This antibody was modelled against a flagellar protein from Bacillota, and the sequence used may be just one domain of it. The binder was an Fv, the paired variable domains of a heavy and a light chain. A series of mutants was built, each from the best design so far, which is called the parent sequence here. No laboratory binding data support anything below: structures and outcomes alike were computed, not measured. Residues were numbered sequentially along each chain as shown, not by an antibody numbering scheme.

Target sequence: MQRGICQLCENFFIKKFKTQSLCDKCQNEYDIVKKYIFKNRQASIMDIYLETGVPIKSIKHFINEGKIEFMEEKSQ

Starting design: VH: QVKLVESGGGVVQPGRSLRLSCEASGFPSPIPSLHWVRQAPGKGLEWVAVIFVIRDKEYYADSVKGRFTISRDNSKNTVFMQMDSLRAEDTAVYYCHRIQSGDGKIFFYWGQGTLVTVSS VL: DIQMTQSPSTLSASVGDRVTITCRASQFVDNLLAWYQQKPGKAPKLLIYKASNLDSGVPSRFSGSGSETHFTLTISSLQPDDVATYYCQEFYNPRVTFGQGTKVEIK

In silico complex, binder last:
Amino acid sequence: MQRGICQLCENFFIKKFKTQSLCDKCQNEYDIVKKYIFKNRQASIMDIYLETGVPIKSIKHFINEGKIEFMEEKSQ
Amino acid sequence: QVKLVESGGGVVQPGRSLRLSCEASGFPSPIPSLHWVRQAPGKGLEWVAVIFVIRDKEYYADSVKGRFTISRDNSKNTVFMQMDSLRAEDTAVYYCHRIQSGDGKIFFYWGQGTLVTVSS
Amino acid sequence: DIQMTQSPSTLSASVGDRVTITCRASQFVDNLLAWYQQKPGKAPKLLIYKASNLDSGVPSRFSGSGSETHFTLTISSLQPDDVATYYCQEFYNPRVTFGQGTKVEIK
Repeated sequence: MQRGICQLCENFFIKKFKTQSLCDKCQNEYDIVKKYIFKNRQASIMDIYLETGVPIKSIKHFINEGKIEFMEEKSQ
Repeated sequence: QVKLVESGGGVVQPGRSLRLSCEASGFPSPIPSLHWVRQAPGKGLEWVAVIFVIRDKEYYADSVKGRFTISRDNSKNTVFMQMDSLRAEDTAVYYCHRIQSGDGKIFFYWGQGTLVTVSS
Repeated sequence: DIQMTQSPSTLSASVGDRVTITCRASQFVDNLLAWYQQKPGKAPKLLIYKASNLDSGVPSRFSGSGSETHFTLTISSLQPDDVATYYCQEFYNPRVTFGQGTKVEIK
């Protein structure tokens, strides 16, 4: 009934609830990134990408759009 | 000191199987991700497969998909590649390879390689 | 899948020459590109990461440039020790991809 456009991949998908903003694939990527950051508070974007295989575009989207609280410290 | 060591190479006939191992010493246990890369004699480097442990996800090159399976043993920090239905074109030195970030740098690790020869 | 195309396939030059190897990606890879040197019987040796960062211990005659889809490796003054095969590797995608290689020889 209701169709949405995924905020990340921009593909059409069928919403399971009114406020759903990500398709299932991109939601899974979000969940992986969120879990990784929770367990690895000091992880950089490169750490997340290299260790999870979630595309960098996806990771940056989740962080920059305020979907995940993220704090990256400078490396020495 | 970190170290990647491949093993399990050998000479086999077409249609047979081999199992390669990559032992990761000094890396996190379990190692979060690891690639297999191969190089046929006199040829270039070809990516073969990767495992991402956190996602429980593997990717394969089209040339090996359905024949090769990458897996791991958490108790030994070892990654395996089961190679079934081997073909002559699978003859190569097989490297395990890791890309890791840290301290504003990126580290690219390679093992010494293990030779697989598929011939009659 | 991404294709990485290196040129030339073989390069022959004199000691002291400036040589340039190019690598082109079929898709955007940002600056996540590495350059390797490989000599017979050995694993690849990292020269450059993230397009332009020289790895520790690599001679300063090596440099890298480029971004997005077009990259170059330059040797400002070719030395006999630089006889090797050179590969680019994109690592922007989880299925990292290599160029087909460039063999560098001395005339």

The starting design sat over a mostly helical patch of the target. Target residues I45 to E51 formed its center, with the loop residues G53, V54 and P55 at one edge and E29 and I32 on a neighboring helix. The heavy chain covered the E51 side and the loop. There, F52 lay against T52 and G53, R55 reached over I32 and the loop, R98 formed a salt bridge with E51, and I99 and I106 covered L50 and M46. The light chain covered M46, Y49 and I56, chiefly through L32, F91, Y92 and P94. The patch therefore mixed greasy surface with acidic side chains, E29, D47 and E51, and that mixture is worth keeping in mind when guessing how each mutant fared.

The first mutant carried light-chain N93W. N93 sat in the third light-chain loop, where its backbone hydrogen-bonded to target Y49. The mutation was predicted to be harmless, with no real change, and the parent sequence was kept. W93 made the same backbone bond, and its large ring found no steady contact of its own. A bond made by the backbone can survive a change of side chain, which probably explains the tie.

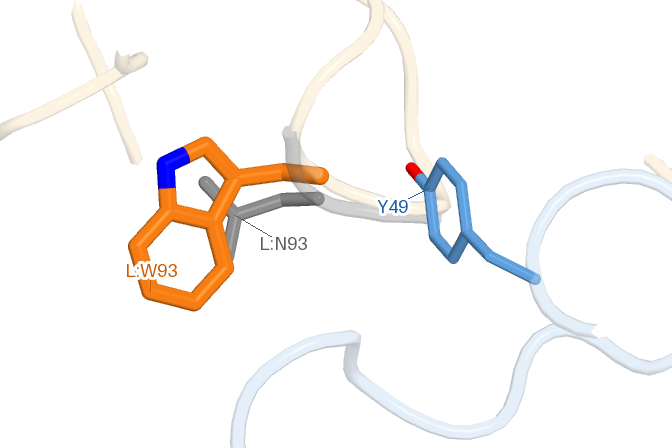
Close-up of light-chain N93W, with the old side chain in gray, the new one in orange and target residue Y49 in blue. Throughout, dashed lines are the polar contacts of just the one model drawn; the discussion ignores those that don't recur across predictions.

Next came heavy-chain F52L + heavy-chain R55G + light-chain F91Y. F52 covered T52 and G53; R55 touched I32, T52, G53 and V54 and hydrogen-bonded to the backbone of G53; F91 lay on M46, with a backbone bond to Y49. This mutant was predicted to bind more weakly, so the parent sequence stood. L52 and Y91 kept their neighbors' contacts and L52 added E51, but G55 touched nothing. The missing arginine side chain is the likeliest reason, though the three mutations were not separated.

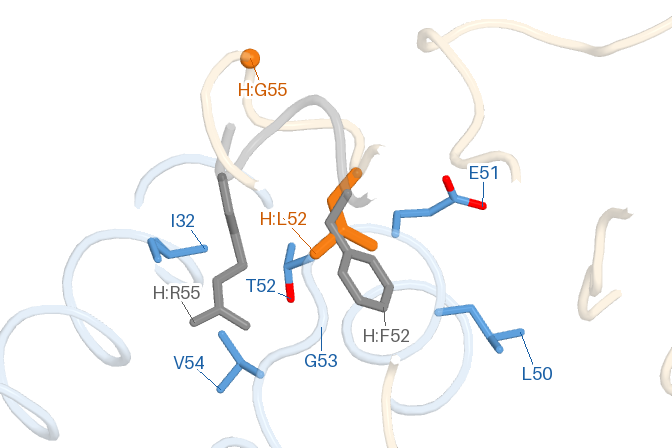
Close-up of heavy-chain F52L and R55G beside target residues I32, L50, E51, T52, G53 and V54.

Heavy-chain S33R was tried alone. S33, in the first heavy-chain loop, used its small side chain to hydrogen-bond to the backbone of L50. The modelled interface deteriorated, and the mutation was not carried forward. R33 kept that bond and also lay against L50, yet heavy-chain R55 lost its contact with V54 and light-chain P94 lost Y49. Perhaps the long side chain was too bulky for this spot.

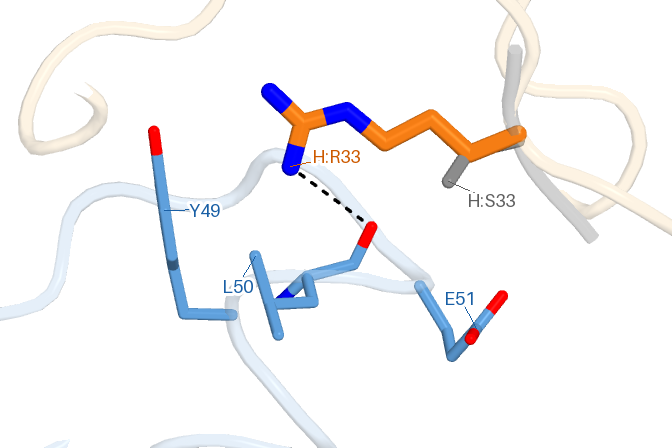
Close-up of heavy-chain S33R beside target residues Y49, L50 and E51.

Heavy-chain P32K changed the residue next door. P32 rested against the acidic side chain of E51. This mutant was predicted to bind more tightly, and it became the new parent sequence. K32 made only slight contact with E51, so added contact does not account for the gain. A positive charge near a negative one may have been favorable even without a close pairing.

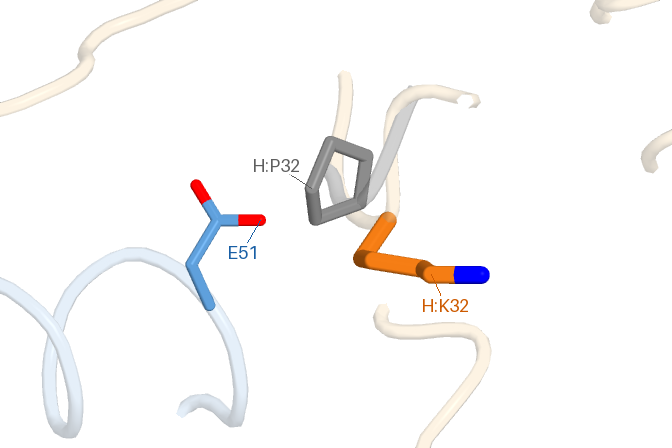
Close-up of heavy-chain P32K beside target residue E51.

In the new parent sequence, R55 also formed a salt bridge with E29. The following mutant combined heavy-chain S33T + heavy-chain R55Y + light-chain L32Y, the last replacing a leucine that covered M46. The predicted outcome was level with the parent sequence, which was retained. T33 hydrogen-bonded to the backbones of L50 and E51, Y55 swapped the salt bridge for a hydrogen bond to E29 while still covering the loop, and Y32 reached both M46 and I56. Against that, F91 lost its backbone bond to Y49 and P94 its contact there. Gains and losses may have canceled.

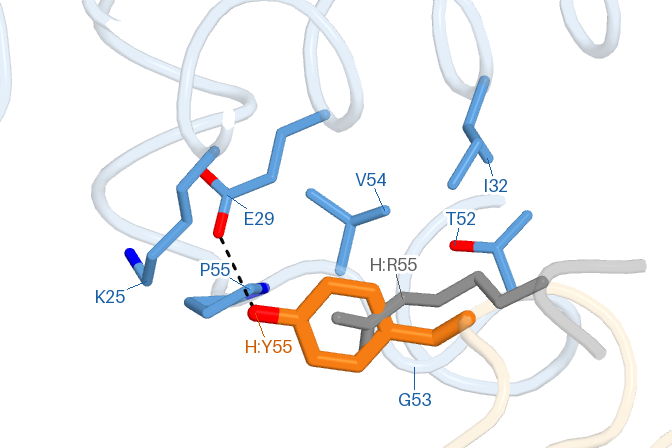
Close-up of heavy-chain R55Y beside target residues K25, E29, I32, T52, G53, V54 and P55.

Light-chain K50S tested the second light-chain loop, where K50 only grazed Q76. The mutation was predicted to be harmless, and the parent sequence did not change. S50 had no steady contact with the target; with so little there to lose, a neutral result is unsurprising.

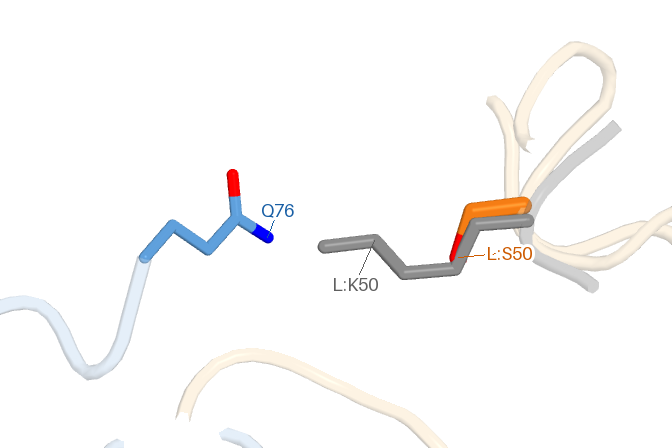
Close-up of light-chain K50S beside target residue Q76.

Heavy-chain R55K returned to the residue that bridged to E29, bonded to the backbone of G53 and covered I32, T52, G53 and V54. Predicted binding was essentially unchanged, and R55 stayed. K55 kept the salt bridge, the bond to G53 and the contact with I32, but gave up its cover over T52, G53 and V54. The retained positive charge probably compensated for the lost contact.

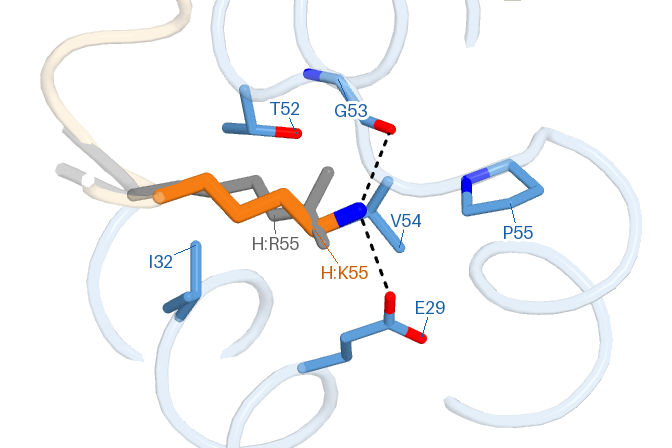
Close-up of heavy-chain R55K beside target residues E29, I32, T52, G53 and V54 and P55.

Light-chain Y92V altered a tyrosine whose ring lay against I56 and whose backbone bonded to Y49. The mutant was predicted to bind more weakly and was set aside. V92 kept the backbone bond but no longer reached I56. The smaller side chain, lacking the aromatic ring, was probably too short to cover it.

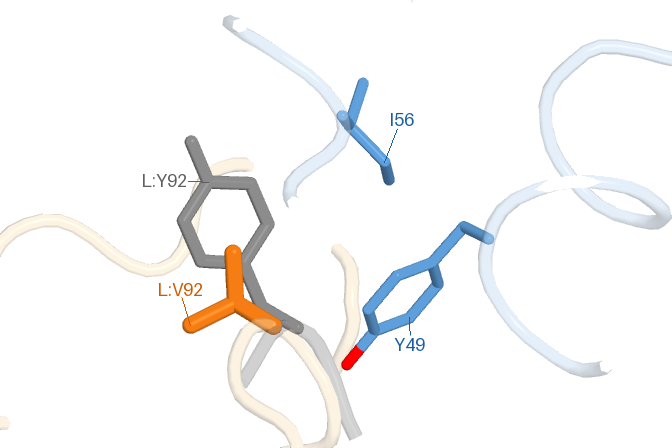
Close-up of light-chain Y92V beside target residues Y49 and I56.

Heavy-chain F52N + heavy-chain R55Q + light-chain N93S came together. F52 covered T52 and G53, R55 held E29 and the loop, and N93 offered its backbone to Y49. The modelled interface deteriorated, leaving the parent sequence in place. N52 and Q55 hydrogen-bonded to the backbone of T52, and Q55 to that of G53 as well, while S93 kept its backbone bond. Light-chain D30 even gained a salt bridge with K60. Still, an aromatic ring and the charged partner of E29 were gone, a plausible but unseparated cause.

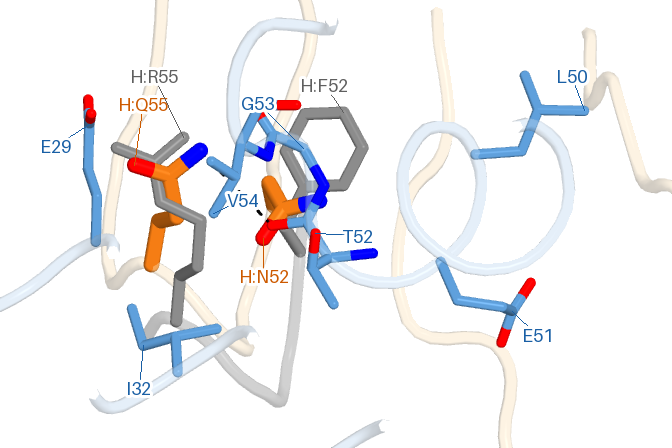
Close-up of heavy-chain F52N and R55Q beside target residues E29, I32, L50, E51, T52, G53 and V54.

Heavy-chain F52W + light-chain L32Y + light-chain P94L changed three contact residues: F52 on T52 and G53, L32 on M46, and P94 on Y49 and G53. Together they were predicted to be helpful, and this mutant became the parent sequence. W52 covered Y49, L50 and G53; Y32 covered M46, Y49 and I56; L94 covered Y49, G53 and P55 and added a backbone bond to Y49. Heavy-chain S33 lost its bond to L50. Broader nonpolar and aromatic cover is the likely reason, but the credit cannot be divided among the three.

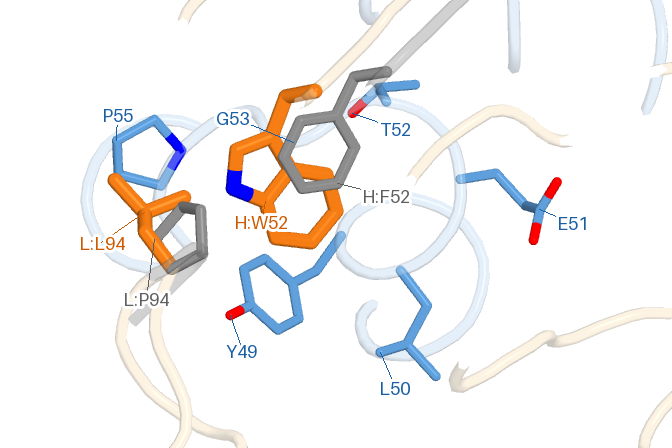
Close-up of heavy-chain F52W and light-chain P94L beside target residues Y49, L50, E51, T52, G53 and P55.

Light-chain Y32D then changed one of those new residues, the tyrosine lying on M46, Y49 and I56. The mutant was predicted to bind more weakly, and Y32 was kept. D32 had only slight contact with M46 and I56, and neighboring heavy-chain I106 and light-chain K50 each lost a contact too. A small, charged side chain suits such a greasy surface poorly.

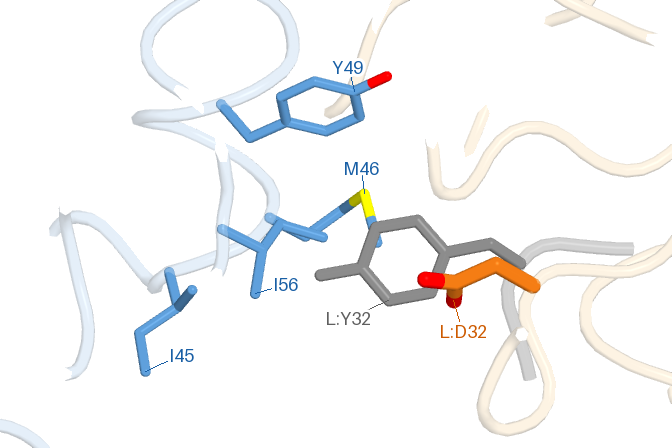
Close-up of light-chain Y32D beside target residues I45, M46, Y49 and I56.

Heavy-chain R98E + light-chain F91G + light-chain Y92L touched three sites: R98 in its salt bridge with E51, F91 on M46 and Y92 on I56. The modelled interface deteriorated, and none of the mutations was adopted. E98 had no steady contact, G91 gave up M46 for a backbone bond to Y49, and L92 still covered I56. Heavy-chain K32 now paired with E51, without rescuing the prediction. Placing a negative charge near E51 and removing a ring from M46 may both have hurt.

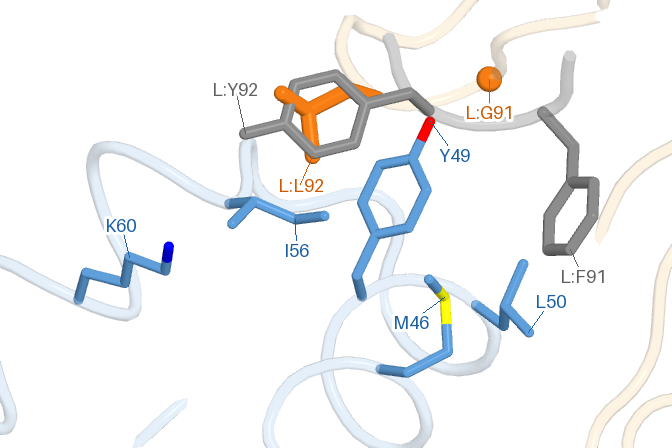
Close-up of light-chain F91G and Y92L beside target residues M46, Y49, L50, I56 and K60.

Heavy-chain R55Y + light-chain Y32R + light-chain L94F followed. By now R55 bonded to the backbone of G53 and covered the loop; Y32 covered M46, Y49 and I56; L94 covered Y49, G53 and P55. This mutant was predicted to bind far more weakly, and the parent sequence remained. Y55 made a hydrogen bond to E29 and good loop contact, but R32 kept only M46, and F94 kept only its backbone bond to Y49. The lost nonpolar cover in the light chain is the likelier cause, though no single mutation can be blamed.

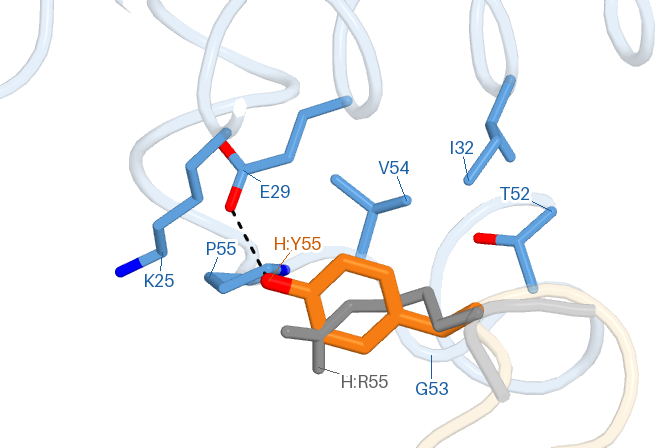
Close-up of heavy-chain R55Y beside target residues K25, E29, I32, T52, G53, V54 and P55.

Heavy-chain I99L + light-chain Y92W + light-chain R95T involved I99 on L50, Y92 on I56 and R95, which made slight contact with Y49. The mutant was predicted to bind more weakly and was dropped. L99 and W92 kept their predecessors' contacts, and T95 lost only a marginal one. The contacts do not explain this result.

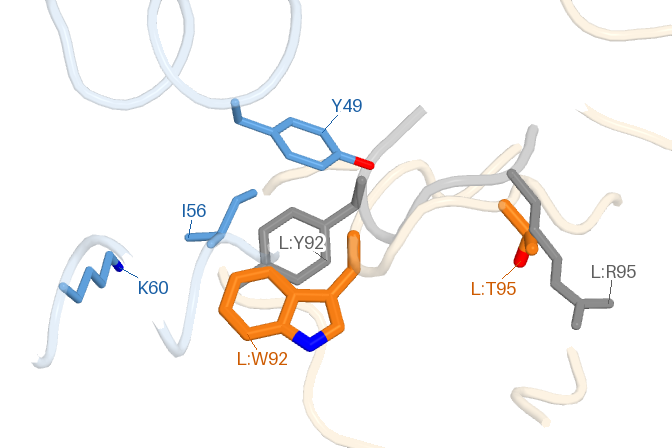
Close-up of light-chain Y92W and R95T beside target residues Y49, I56 and K60.

Heavy-chain K32R + light-chain N93R + light-chain L94E changed two residues with slight contacts, K32 near E51 and N93 near Y49, plus L94, which covered Y49, G53 and P55. The modelled interface deteriorated sharply, so the parent sequence was kept. R32 still made only slight contact, and R93 gained a backbone bond to Y49. E94, however, lost all of leucine's contacts and sat close to E29, another negative charge. That repulsion is a reasonable suspect, though the mutations were tested together.

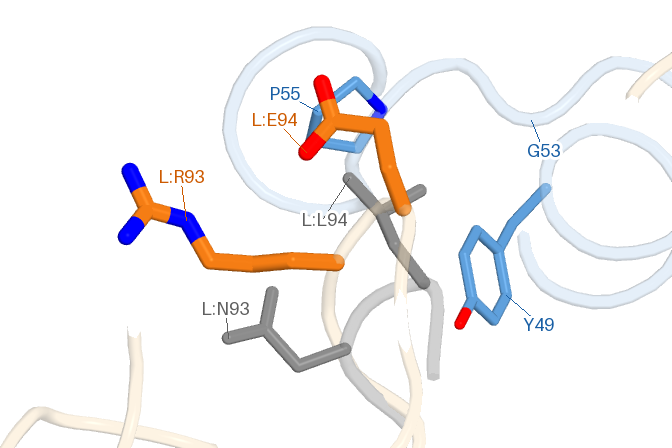
Close-up of light-chain N93R and L94E beside target residues Y49, G53 and P55.

Heavy-chain S101Y + heavy-chain I106L + light-chain N93Y came next. S101 lay on D47 with a backbone bond to E51, I106 covered M46 and L50, and N93 made slight contact with Y49. The combination was predicted to be harmless, no better and no worse, and was not carried forward. Y101 covered M46 and D47 but lost the bond to E51, L106 kept M46 but not L50, and Y93 changed little. The added ring may have offset those losses.

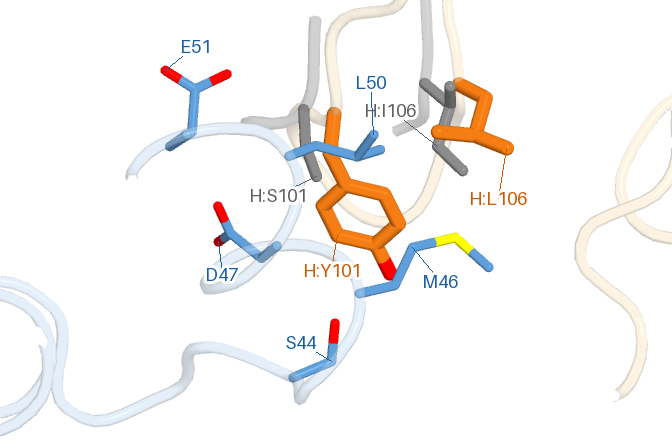
Close-up of heavy-chain S101Y and I106L beside target residues S44, M46, D47, L50 and E51.

Heavy-chain K32E + heavy-chain S101D + light-chain Y92F acted on K32 near E51, S101 on D47 and Y92 on I56. This mutant was predicted to bind far more weakly, and the parent sequence was unchanged. The model could not place it reliably on the target, so its new contacts cannot be read. Two added negative charges near acidic E51 and D47 offer a plausible reason.

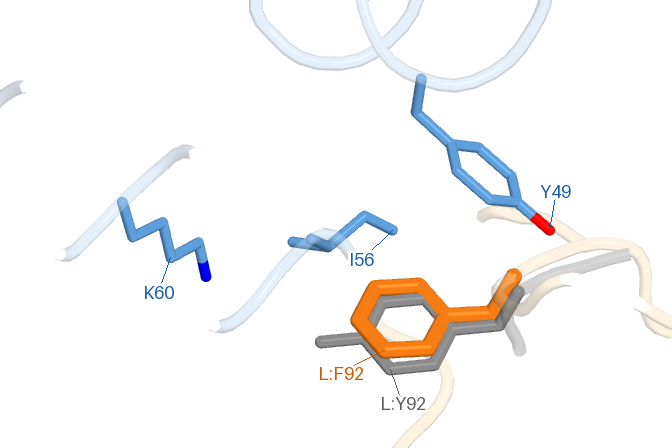
Light-chain Y92F laid onto the earlier design's pose, beside target residues Y49, I56 and K60.

Heavy-chain R98Y replaced the arginine that formed the salt bridge with E51. Predicted binding stayed about the same, and R98 was retained. Y98 had no steady contact with the target, while heavy-chain K32 settled against E51. That neighboring lysine may have made up for the lost salt bridge.

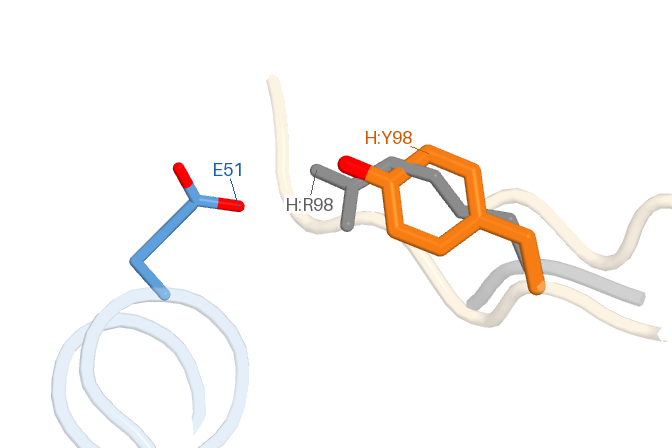
Close-up of heavy-chain R98Y beside target residue E51.

The best design overall was therefore the parent sequence carrying heavy-chain P32K and F52W with light-chain L32Y and P94L. It was predicted to bind far more tightly than the starting design, and its modelled interface was a confident one.

Final design: VH: QVKLVESGGGVVQPGRSLRLSCEASGFPSPIKSLHWVRQAPGKGLEWVAVIWVIRDKEYYADSVKGRFTISRDNSKNTVFMQMDSLRAEDTAVYYCHRIQSGDGKIFFYWGQGTLVTVSS VL: DIQMTQSPSTLSASVGDRVTITCRASQFVDNYLAWYQQKPGKAPKLLIYKASNLDSGVPSRFSGSGSETHFTLTISSLQPDDVATYYCQEFYNLRVTFGQGTKVEIK

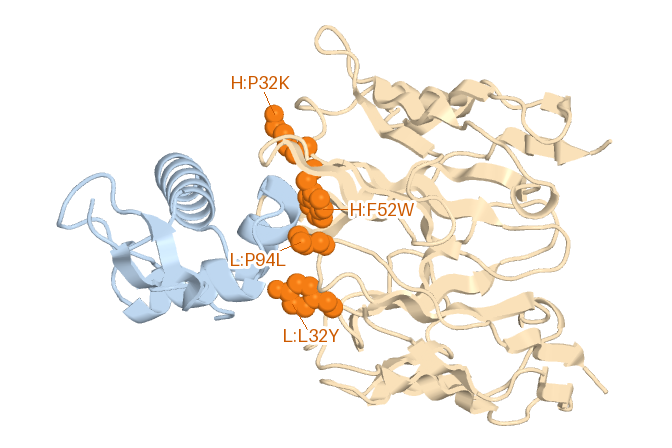
The whole final complex, with the target in pale blue, the binder in pale orange and the side chains that differ from the start as orange spheres.

Taken together, the predictions favored a binder that laid nonpolar and aromatic side chains over M46, Y49, L50 and I56 and kept positive charge near the acidic residues. In the light chain, position 32 favored tyrosine over aspartate when tested alone. Position 92 favored tyrosine over valine; leucine, tryptophan and phenylalanine appeared there only in losing combinations, so their own effects stayed unknown. Leucine at position 94 arrived in a helpful trio, whereas phenylalanine and glutamate there belonged to much weaker mutants.

In the heavy chain, tryptophan at position 52 shared in that same helpful trio, while leucine and asparagine came with losses. Position 55 accepted arginine or lysine equally, consistent with a need for positive charge near E29; tyrosine there gave mixed results in combinations. Lysine at position 32 was favored over proline, close to E51. Position 33 favored serine over bulky arginine, and threonine was tolerated in a neutral trio. The salt bridge from R98 looked dispensable, since tyrosine did as well.

Light-chain position 93 tolerated tryptophan, and position 50 tolerated serine in the earlier parent sequence, so neither looked like a place to seek large gains. The clearest thing to avoid was negative charge facing E29, D47 or E51: every mutant that put an acid near them was predicted to be harmful, although always alongside other mutations. The next was giving up nonpolar cover over M46 and I56.